Client: The target is a LysR family transcriptional regulator from Gammaproteobacteria.

Target sequence: TFESAARLGSFKAAAEEMNVTPTAVSHQIRSLEDWLGAPLFERLGRGVRLSEGGERLQHSMHGALLEISRGVEALRPVQHADSL

Starting minibinder: HEEEEEEEEEEEIRLLVAALKLLVEPFARRVRRRNKRRSLEVEITFDPETGTLTIIVRKNGRIKLRLRINLKKRKNPEEVLFLAFLMVAGALPN

Computed backbone of the complex, before any changes:
């Protein structure tokens, strides 16, 4: 496996994991890119990879998920937190 | 050893899903306020027994996006959650 798998090194592989086609993924991503005004992916000969903006977004989302997860974990004493 | 590792991975996945819900919910709520109140719904559900994450985006009662992801059978759930987030974000503005 490829070390930057966490960065979606294979767009097709990620689409398969969600049980969607690459075409469906491309459609929704293109819609988001249009809204943002910037590309998130770049085409390669046989697939895609994250653009520089896409890598920044992935990095930001990774950090956000970790920070929120840590915040949730900090509210739970050890386990068995009943707060929902 | 295997049972303990599975329990840790399940808890980590639950925390990641909770984080995803918290990340998406304010955005979806803001979009609903800009649009007419019943034009957009985002439903995120997670079944911890099966490990299945389901995300449904409905516009005007019609399903625009449906994702089903089994997070227990993934090596890198963060990758698929990132792509799921992008799919949802792409579906909301339209």
């Amino acid at each position: 496996t490829f070390e930057s798998a966490a960065r979606l090194g294979s767009f097709k592989a990620a689409a398969e994991e969600m049980n969607v086609t690459p075409t469906a993924v491309s459609h929704q991503i293109r819609s988001l890119e249009d809204w943002l005004g910037a590309p998130l992916f770049e085409r390669l000969g046989r697939g895609v990879r994250l653009s520089e903006g896409g890598e920044r977004l992935q990095h930001s989302m990774h950090g956000a998920l970790l920070e929120i997860s840590r915040g949730v974990e900090a509210l739970r004493p050890v386990q068995h937190a009943d707060s929902l | 050893h295997e049972e303990e590792e599975e329990e840790e991975e399940e808890e980590e996945i639950r925390l990641l899903v909770a984080a995803l819900k918290l990340l998406v919910e304010p955005f979806a709520r803001r979009v609903r306020r800009r649009n007419k109140r019943r034009s957009l719904e985002v439903e995120i559900t997670f079944d911890p027994e099966t490990g299945t994450l389901t995300i449904i985006v409905r516009k005007n009662g019609r399903i625009k996006l449906r994702l089903r992801i089994n997070l227990k059978k993934r090596k890198n759930p963060e990758e698929v959650l990132f792509l799921a987030f992008l799919m949802v974000a792409g579906a909301l503005p339209n």

Consultant: All structures and binding effects discussed here are computed, not measured.

Client: The binder's L23, in helix 1, rests against target M61 and I68. Gain, loss or no change from L23Y?

Consultant: A predicted loss, so the starting design remains the incumbent, the best so far. The candidate cannot be placed reliably on the target. Tyrosine may be too bulky or polar for this hydrophobic patch.

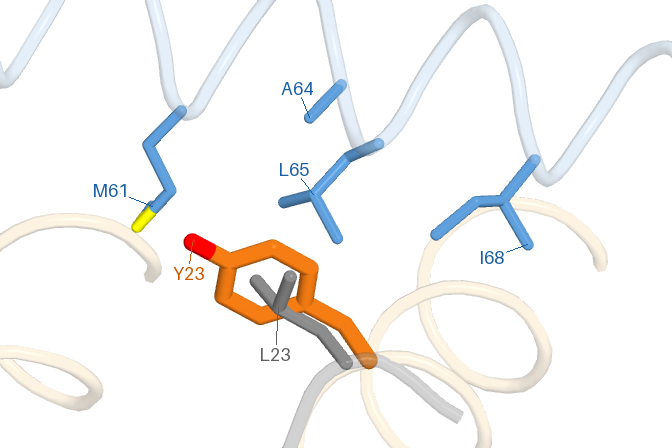
L23Y beside target M61 and I68, with the old side chain gray, the new one orange and target residues blue. Throughout, dashed lines are the polar contacts of just the one model drawn; the text goes by what most predictions agree on, which may be fewer bonds.

Client: Binder E11 in helix 1 forms a salt bridge with target R76, and F82 in helix 2 contacts target L57, Q58 and M61. Does E11Q with F82A improve binding?

Consultant: No, predicted binding is far worse, and no dependable bound arrangement emerges. Losing either the charge pair or the aromatic ring could matter; this candidate cannot separate them.

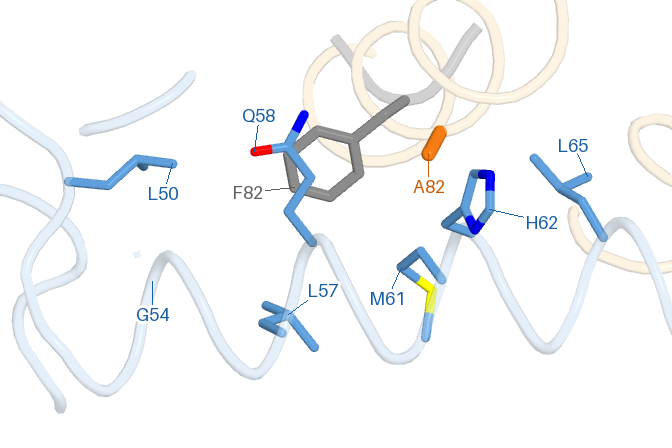
F82A among target L57, Q58 and M61.

Client: Binder V80, in helix 2, touches target M18. If we introduce V80D, should we expect improvement?

Consultant: No, expect no meaningful change, and the incumbent stays. Aspartate finds no lasting partner, binder L83 loses target V25, and binder A18 gains target V72. The valine's contact seems dispensable.

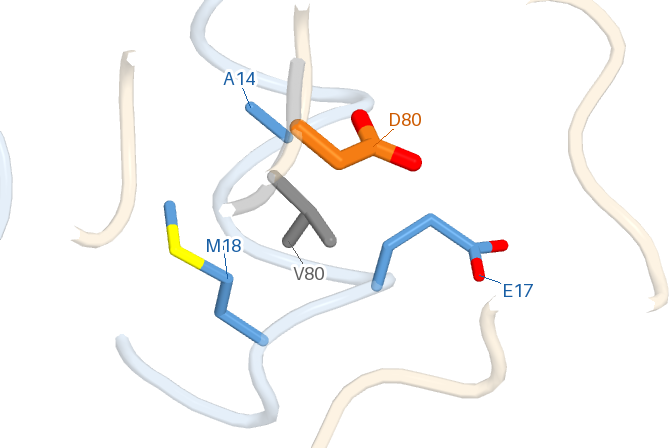
V80D near target A14, E17 and M18.

Client: Binder P93, at the end of helix 2, lies against target W35. Is P93V deleterious to binding?

Consultant: No, it is predicted to be highly advantageous, and this candidate becomes the incumbent. Valine touches target S31 as well as W35. Binder L15, R34 and E78 gain packing against target S69, W35 and H62 respectively, although binder G90 and N94 lose hydrogen bonds to target S31. Removing proline's backbone constraint may let the helix end settle better.

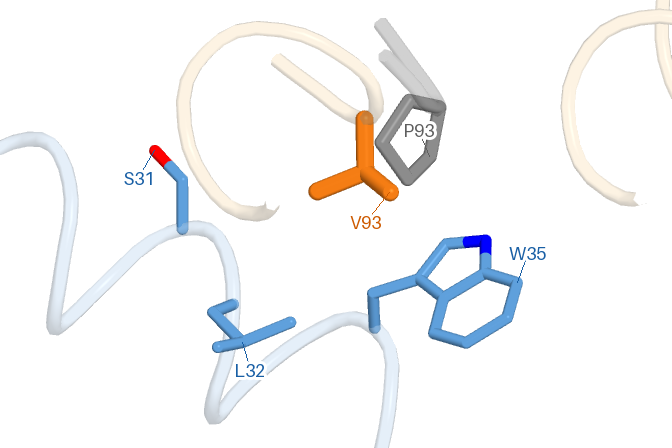
P93V beside target S31, L32 and W35.

Client: Binder A89, within helix 2, meets target L32. Would A89P make the binder better?

Consultant: Probably not; it looks far worse. Proline only grazes target L32, and binder L15 loses target S69. Lacking a backbone amide hydrogen, proline probably distorts the helix.

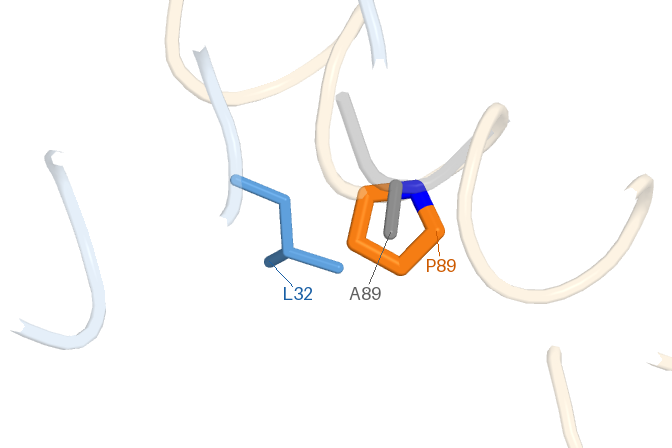
A89P next to target L32.

Client: The binder's loop residue R74 forms a salt bridge with target E17, while V93 touches target S31 and W35. Gain, loss or no change from R74V with V93A?

Consultant: A computed loss. Binder V74 touches target E17 without pairing charges, and A93 keeps only target W35. New contacts, including a backbone hydrogen bond from binder K75 to target E17, apparently fail to compensate. Either substitution could be responsible.

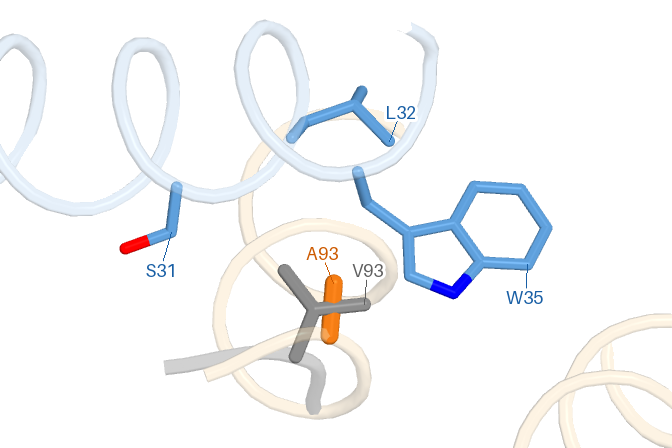
V93A beside target S31, L32 and W35.

Client: In the incumbent, F82 nestles among target L50, L57, Q58 and M61. Does F82K make it bind better?

Consultant: No, modelled binding falls sharply. Lysine trades those neighbors for packing and a hydrogen bond with target H62, and binder L86 loses target F41. A flexible, charged side chain seems a poor replacement for a ring in this largely hydrophobic pocket.

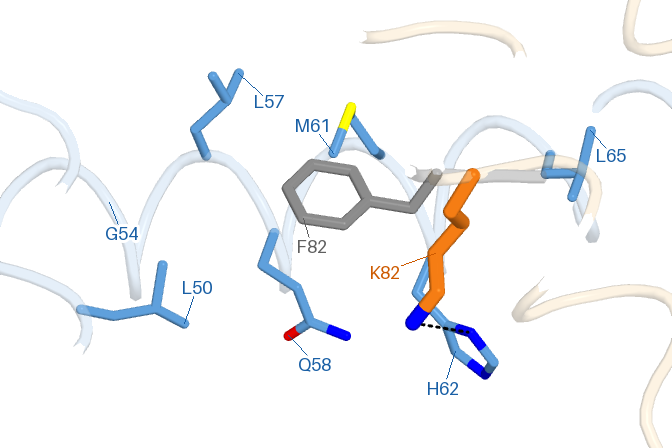
F82K among target L50, L57, Q58, M61 and H62.

Client: Binder L23 contacts target M61, A64, L65 and I68, and M87 in helix 2 contacts target M18, V25 and Q28. If we introduce L23R and M87W, should we expect improvement?

Consultant: No, expect a steep decline. Arginine hydrogen-bonds to the backbone of target S60 but gives up L65 and I68. Tryptophan adds target A15 and V20 while losing Q28. Charge on a hydrophobic patch, excess bulk, or both may be the cause.

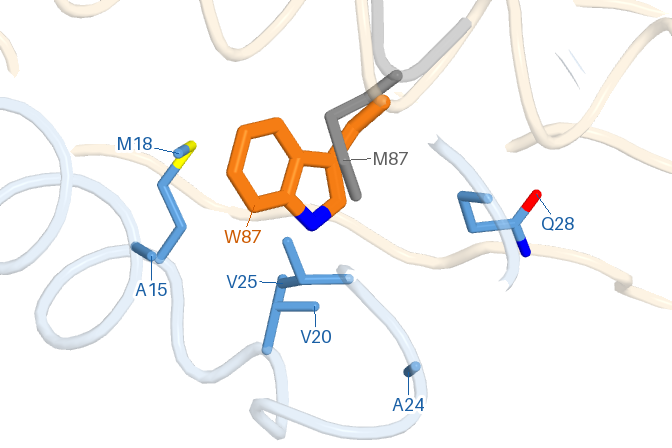
M87W among target A15, M18, V20, V25 and Q28.

Client: Binder N76, in a loop, only brushes target E3, while M87 sits against target M18, V25 and Q28. Is N76Y with M87I deleterious?

Consultant: No, the pair is predicted to be neutral, and is not kept. Tyrosine makes no persistent contact, while isoleucine retains methionine's partners. Position 87 appears to tolerate another hydrophobic residue of similar size.

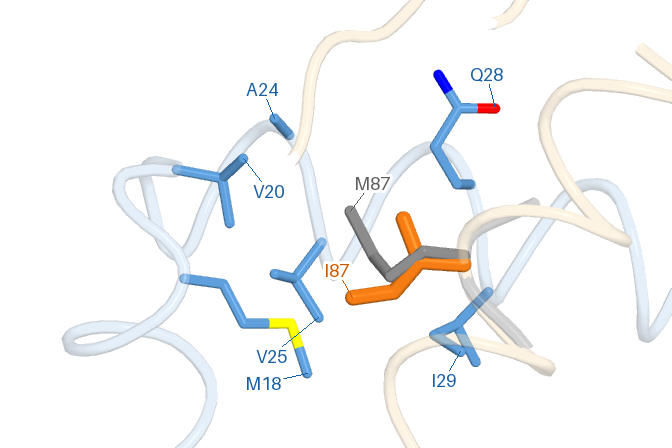
M87I among target M18, V25 and Q28.

Client: Binder L15 in helix 1 lies against target S69, V72 and E73. The binder's terminal N94 hydrogen-bonds to target H27 and touches S31. Would L15D with N94S make the binder better?

Consultant: Probably, yes, and both enter the incumbent. Aspartate keeps leucine's neighbors and adds a salt bridge to target R76, while serine scarcely reaches target Q28 and S31. The bridge may outweigh repulsion from nearby target E73, though neither substitution can be credited alone.

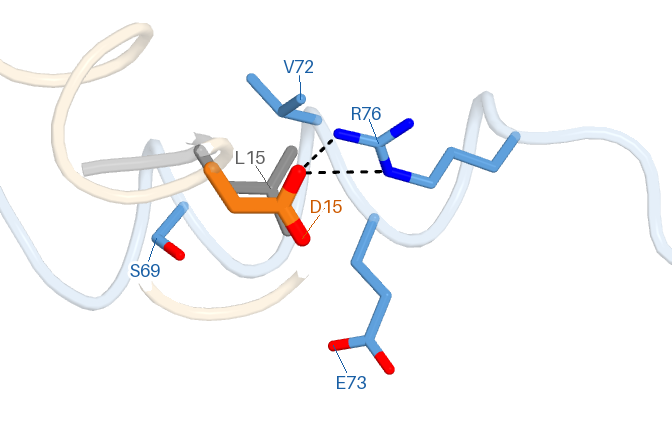
L15D beside target S69, V72, E73 and R76.

Client: Binder L67, in strand 3, touches target M18, and F82 occupies the pocket of target L50, L57, Q58 and M61. Gain, loss or no change from L67A with F82Y?

Consultant: A predicted loss. Alanine still reaches target M18, but tyrosine loses target L50 and L57. The hydroxyl may suit the pocket poorly, or alanine may bury too little surface.

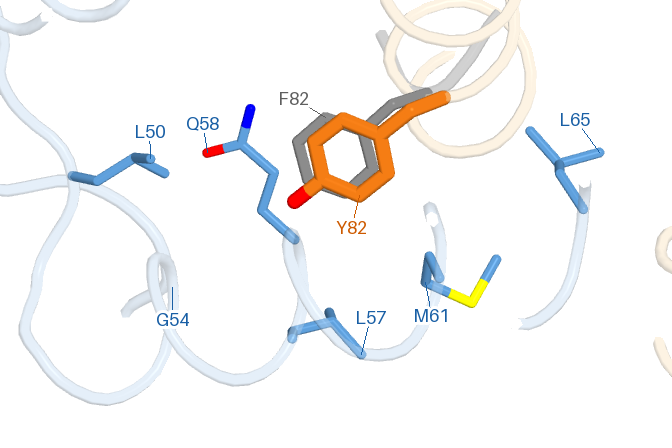
F82Y among target L50, L57, Q58 and M61.

Client: Binder D15 pairs with target R76 and touches S69, V72 and E73, while binder V93 now rests on target W35 alone. Does D15S with V93L improve binding?

Consultant: No, computed binding is worse. Serine loses target V72 and the salt bridge, while leucine reaches target L32 as well as W35. The missing charge pair is a plausible cause, but leucine's extra bulk could also contribute.

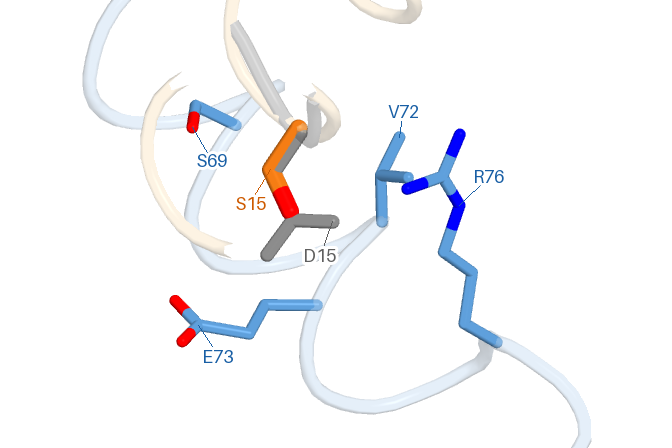
D15S beside target S69, V72, E73 and R76.

Client: Binder R14, in helix 1, has no consistent partner on the target. If we introduce R14A, should we expect improvement?

Consultant: No, expect essentially no change, so R14 stays. Alanine does not engage the target either, which suggests that this position contributes little to the interface.

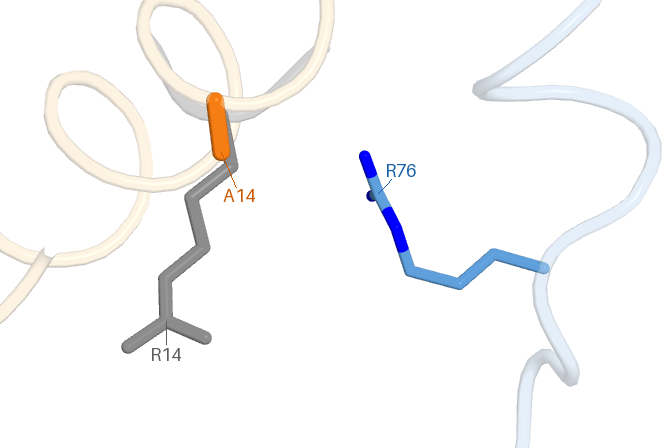
R14A with target R76.

Client: Returning to binder L67 and its contact with target M18, is L67Y deleterious?

Consultant: Yes, it is predicted to be. Tyrosine touches target M18 and V20, but neighboring binder R68 loses its backbone hydrogen bonds with target M18 and N19. The larger ring may push the strand out of position, costing more than the added packing returns.

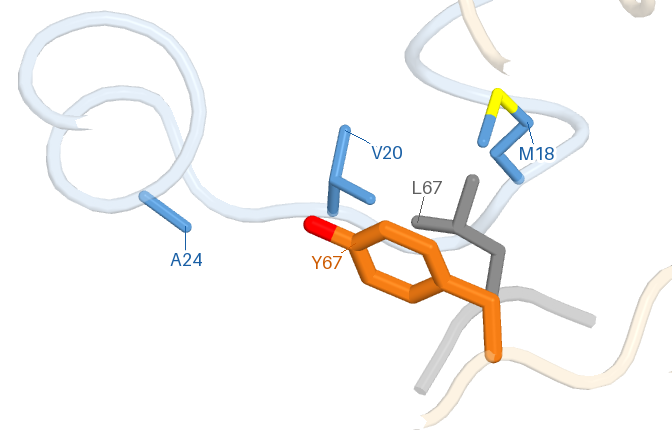
L67Y near target M18, V20 and A24.

Client: Would L67K, replacing that same leucine against target M18, make the binder better?

Consultant: Probably not; it looks worse. Lysine hydrogen-bonds to the backbone of target M18, yet binder R68 again loses its backbone bonds. Leucine seems to support the strand's alignment in a way that neither lysine nor tyrosine does.

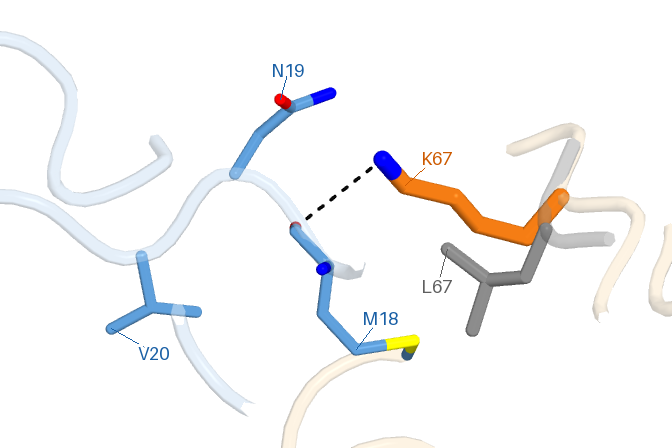
L67K near target M18, N19 and V20.

Client: Binder E78, in helix 2, leans on target H62 and L66. Gain, loss or no change from E78L?

Consultant: A predicted gain, making this the incumbent. Leucine keeps those partners, adds target L65 and hydrogen-bonds through its backbone to target H62. Binder L16 and L23 also pick up target S69 and A64 respectively. A nonpolar side chain probably suits the target's leucines better than a carboxylate does.

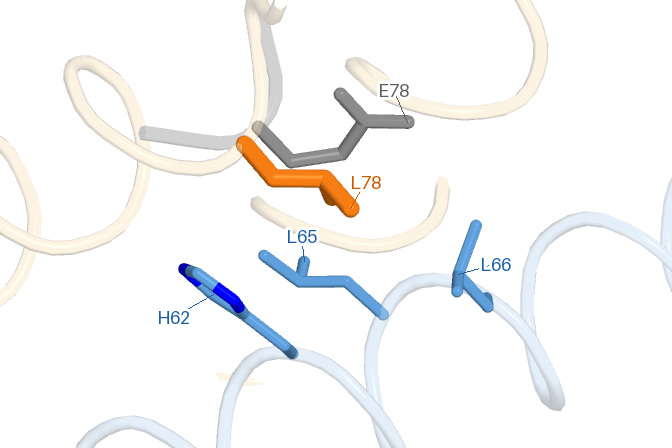
E78L beside target H62, L65 and L66.

Client: Binder F27, in helix 1, contacts target W35. Does F27L improve binding?

Consultant: No, predicted binding stays about the same, and F27 is retained. Leucine only skims target W35, so this aromatic contact appears to add little.

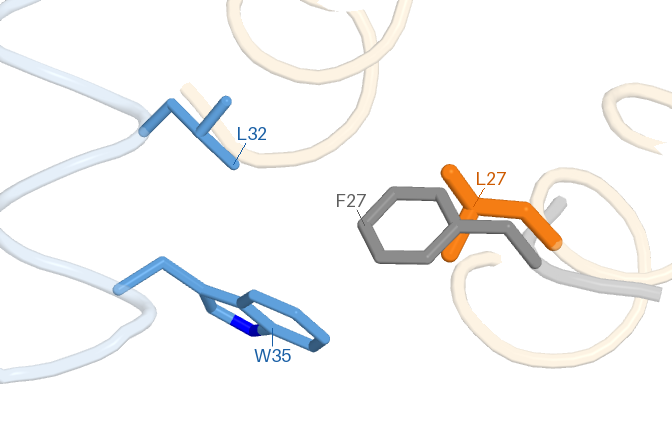
F27L near target L32 and W35.

Client: Binder L78 meets target H62, L65 and L66, and V93 meets target W35. If we introduce L78E and V93A, should we expect improvement?

Consultant: No, expect a large decline. Glutamate keeps only its packing against target H62, while alanine still touches target W35. Undoing the favorable leucine probably explains part of this, and the size of the drop hints that alanine costs something too.

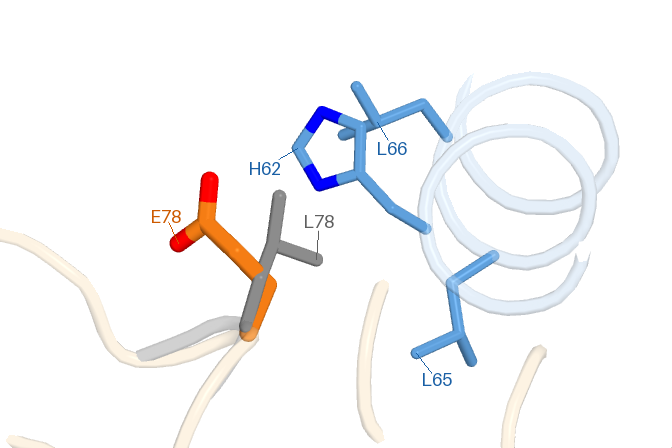
L78E beside target H62, L65 and L66.

Client: Binder E11 lies against target R76 and forms a salt bridge with it. Is E11R deleterious?

Consultant: No, it is computed to be neutral, and the incumbent stands. Arginine loses the bridge and hardly reaches target Q79. Binder D15, which also pairs with target R76 in the incumbent, may make E11 dispensable.

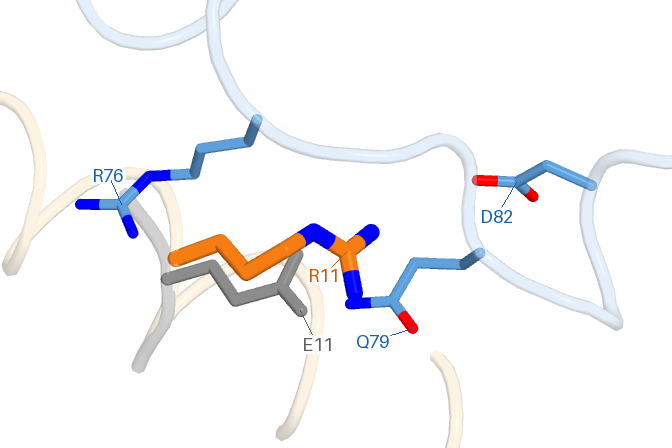
E11R with target R76, Q79 and D82.

Client: Which design is best overall?

Consultant: The one carrying P93V, L15D, N94S and E78L. It is predicted to bind far better than the start, with a confidently modelled interface.

Final sequence: HEEEEEEEEEEEIRDLVAALKLLVEPFARRVRRRNKRRSLEVEITFDPETGTLTIIVRKNGRIKLRLRINLKKRKNPLEVLFLAFLMVAGALVS

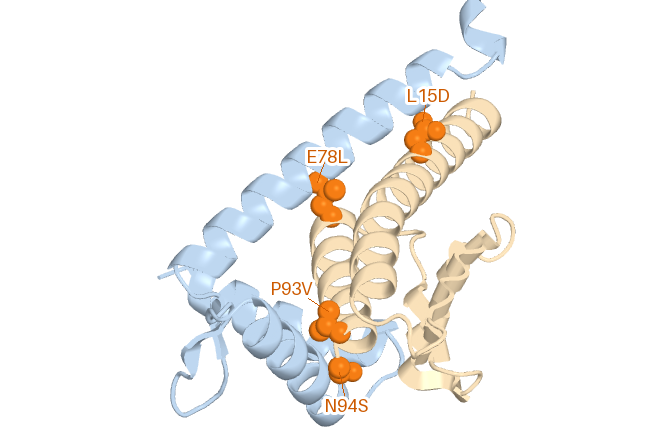
The final complex, with the target pale blue, the binder pale orange and side chains that differ from the start as orange spheres.

Client: What does this target want from a binder?

Consultant: The predictions favor a largely hydrophobic face on helix 2. That means phenylalanine at 82 for target L50, L57 and M61, leucine at 78 for target L65 and L66, and valine at 93 beside target W35. Methionine or isoleucine appears to serve at 87. Binder L83 and L86 complete that face, though no substitution probes them.

On helix 1, they favor leucine at 23 against target L65 and I68, and probably an acidic residue at 15 facing target R76. On strand 3, they favor leucine at 67, with the backbone of binder R68 bonded to target M18 and N19. Binder positions 11, 14, 27 and 80 look more forgiving.

They disfavor proline at 89 or 93, lysine at 82, tyrosine at 23, and tyrosine or lysine at 67. Other replacements at 23 and 82, and alanine or leucine at 93, are suspect, but appear only in pairs. A new contact is not expected to help when it displaces well-fitted hydrophobic packing or the strand's backbone hydrogen bonds.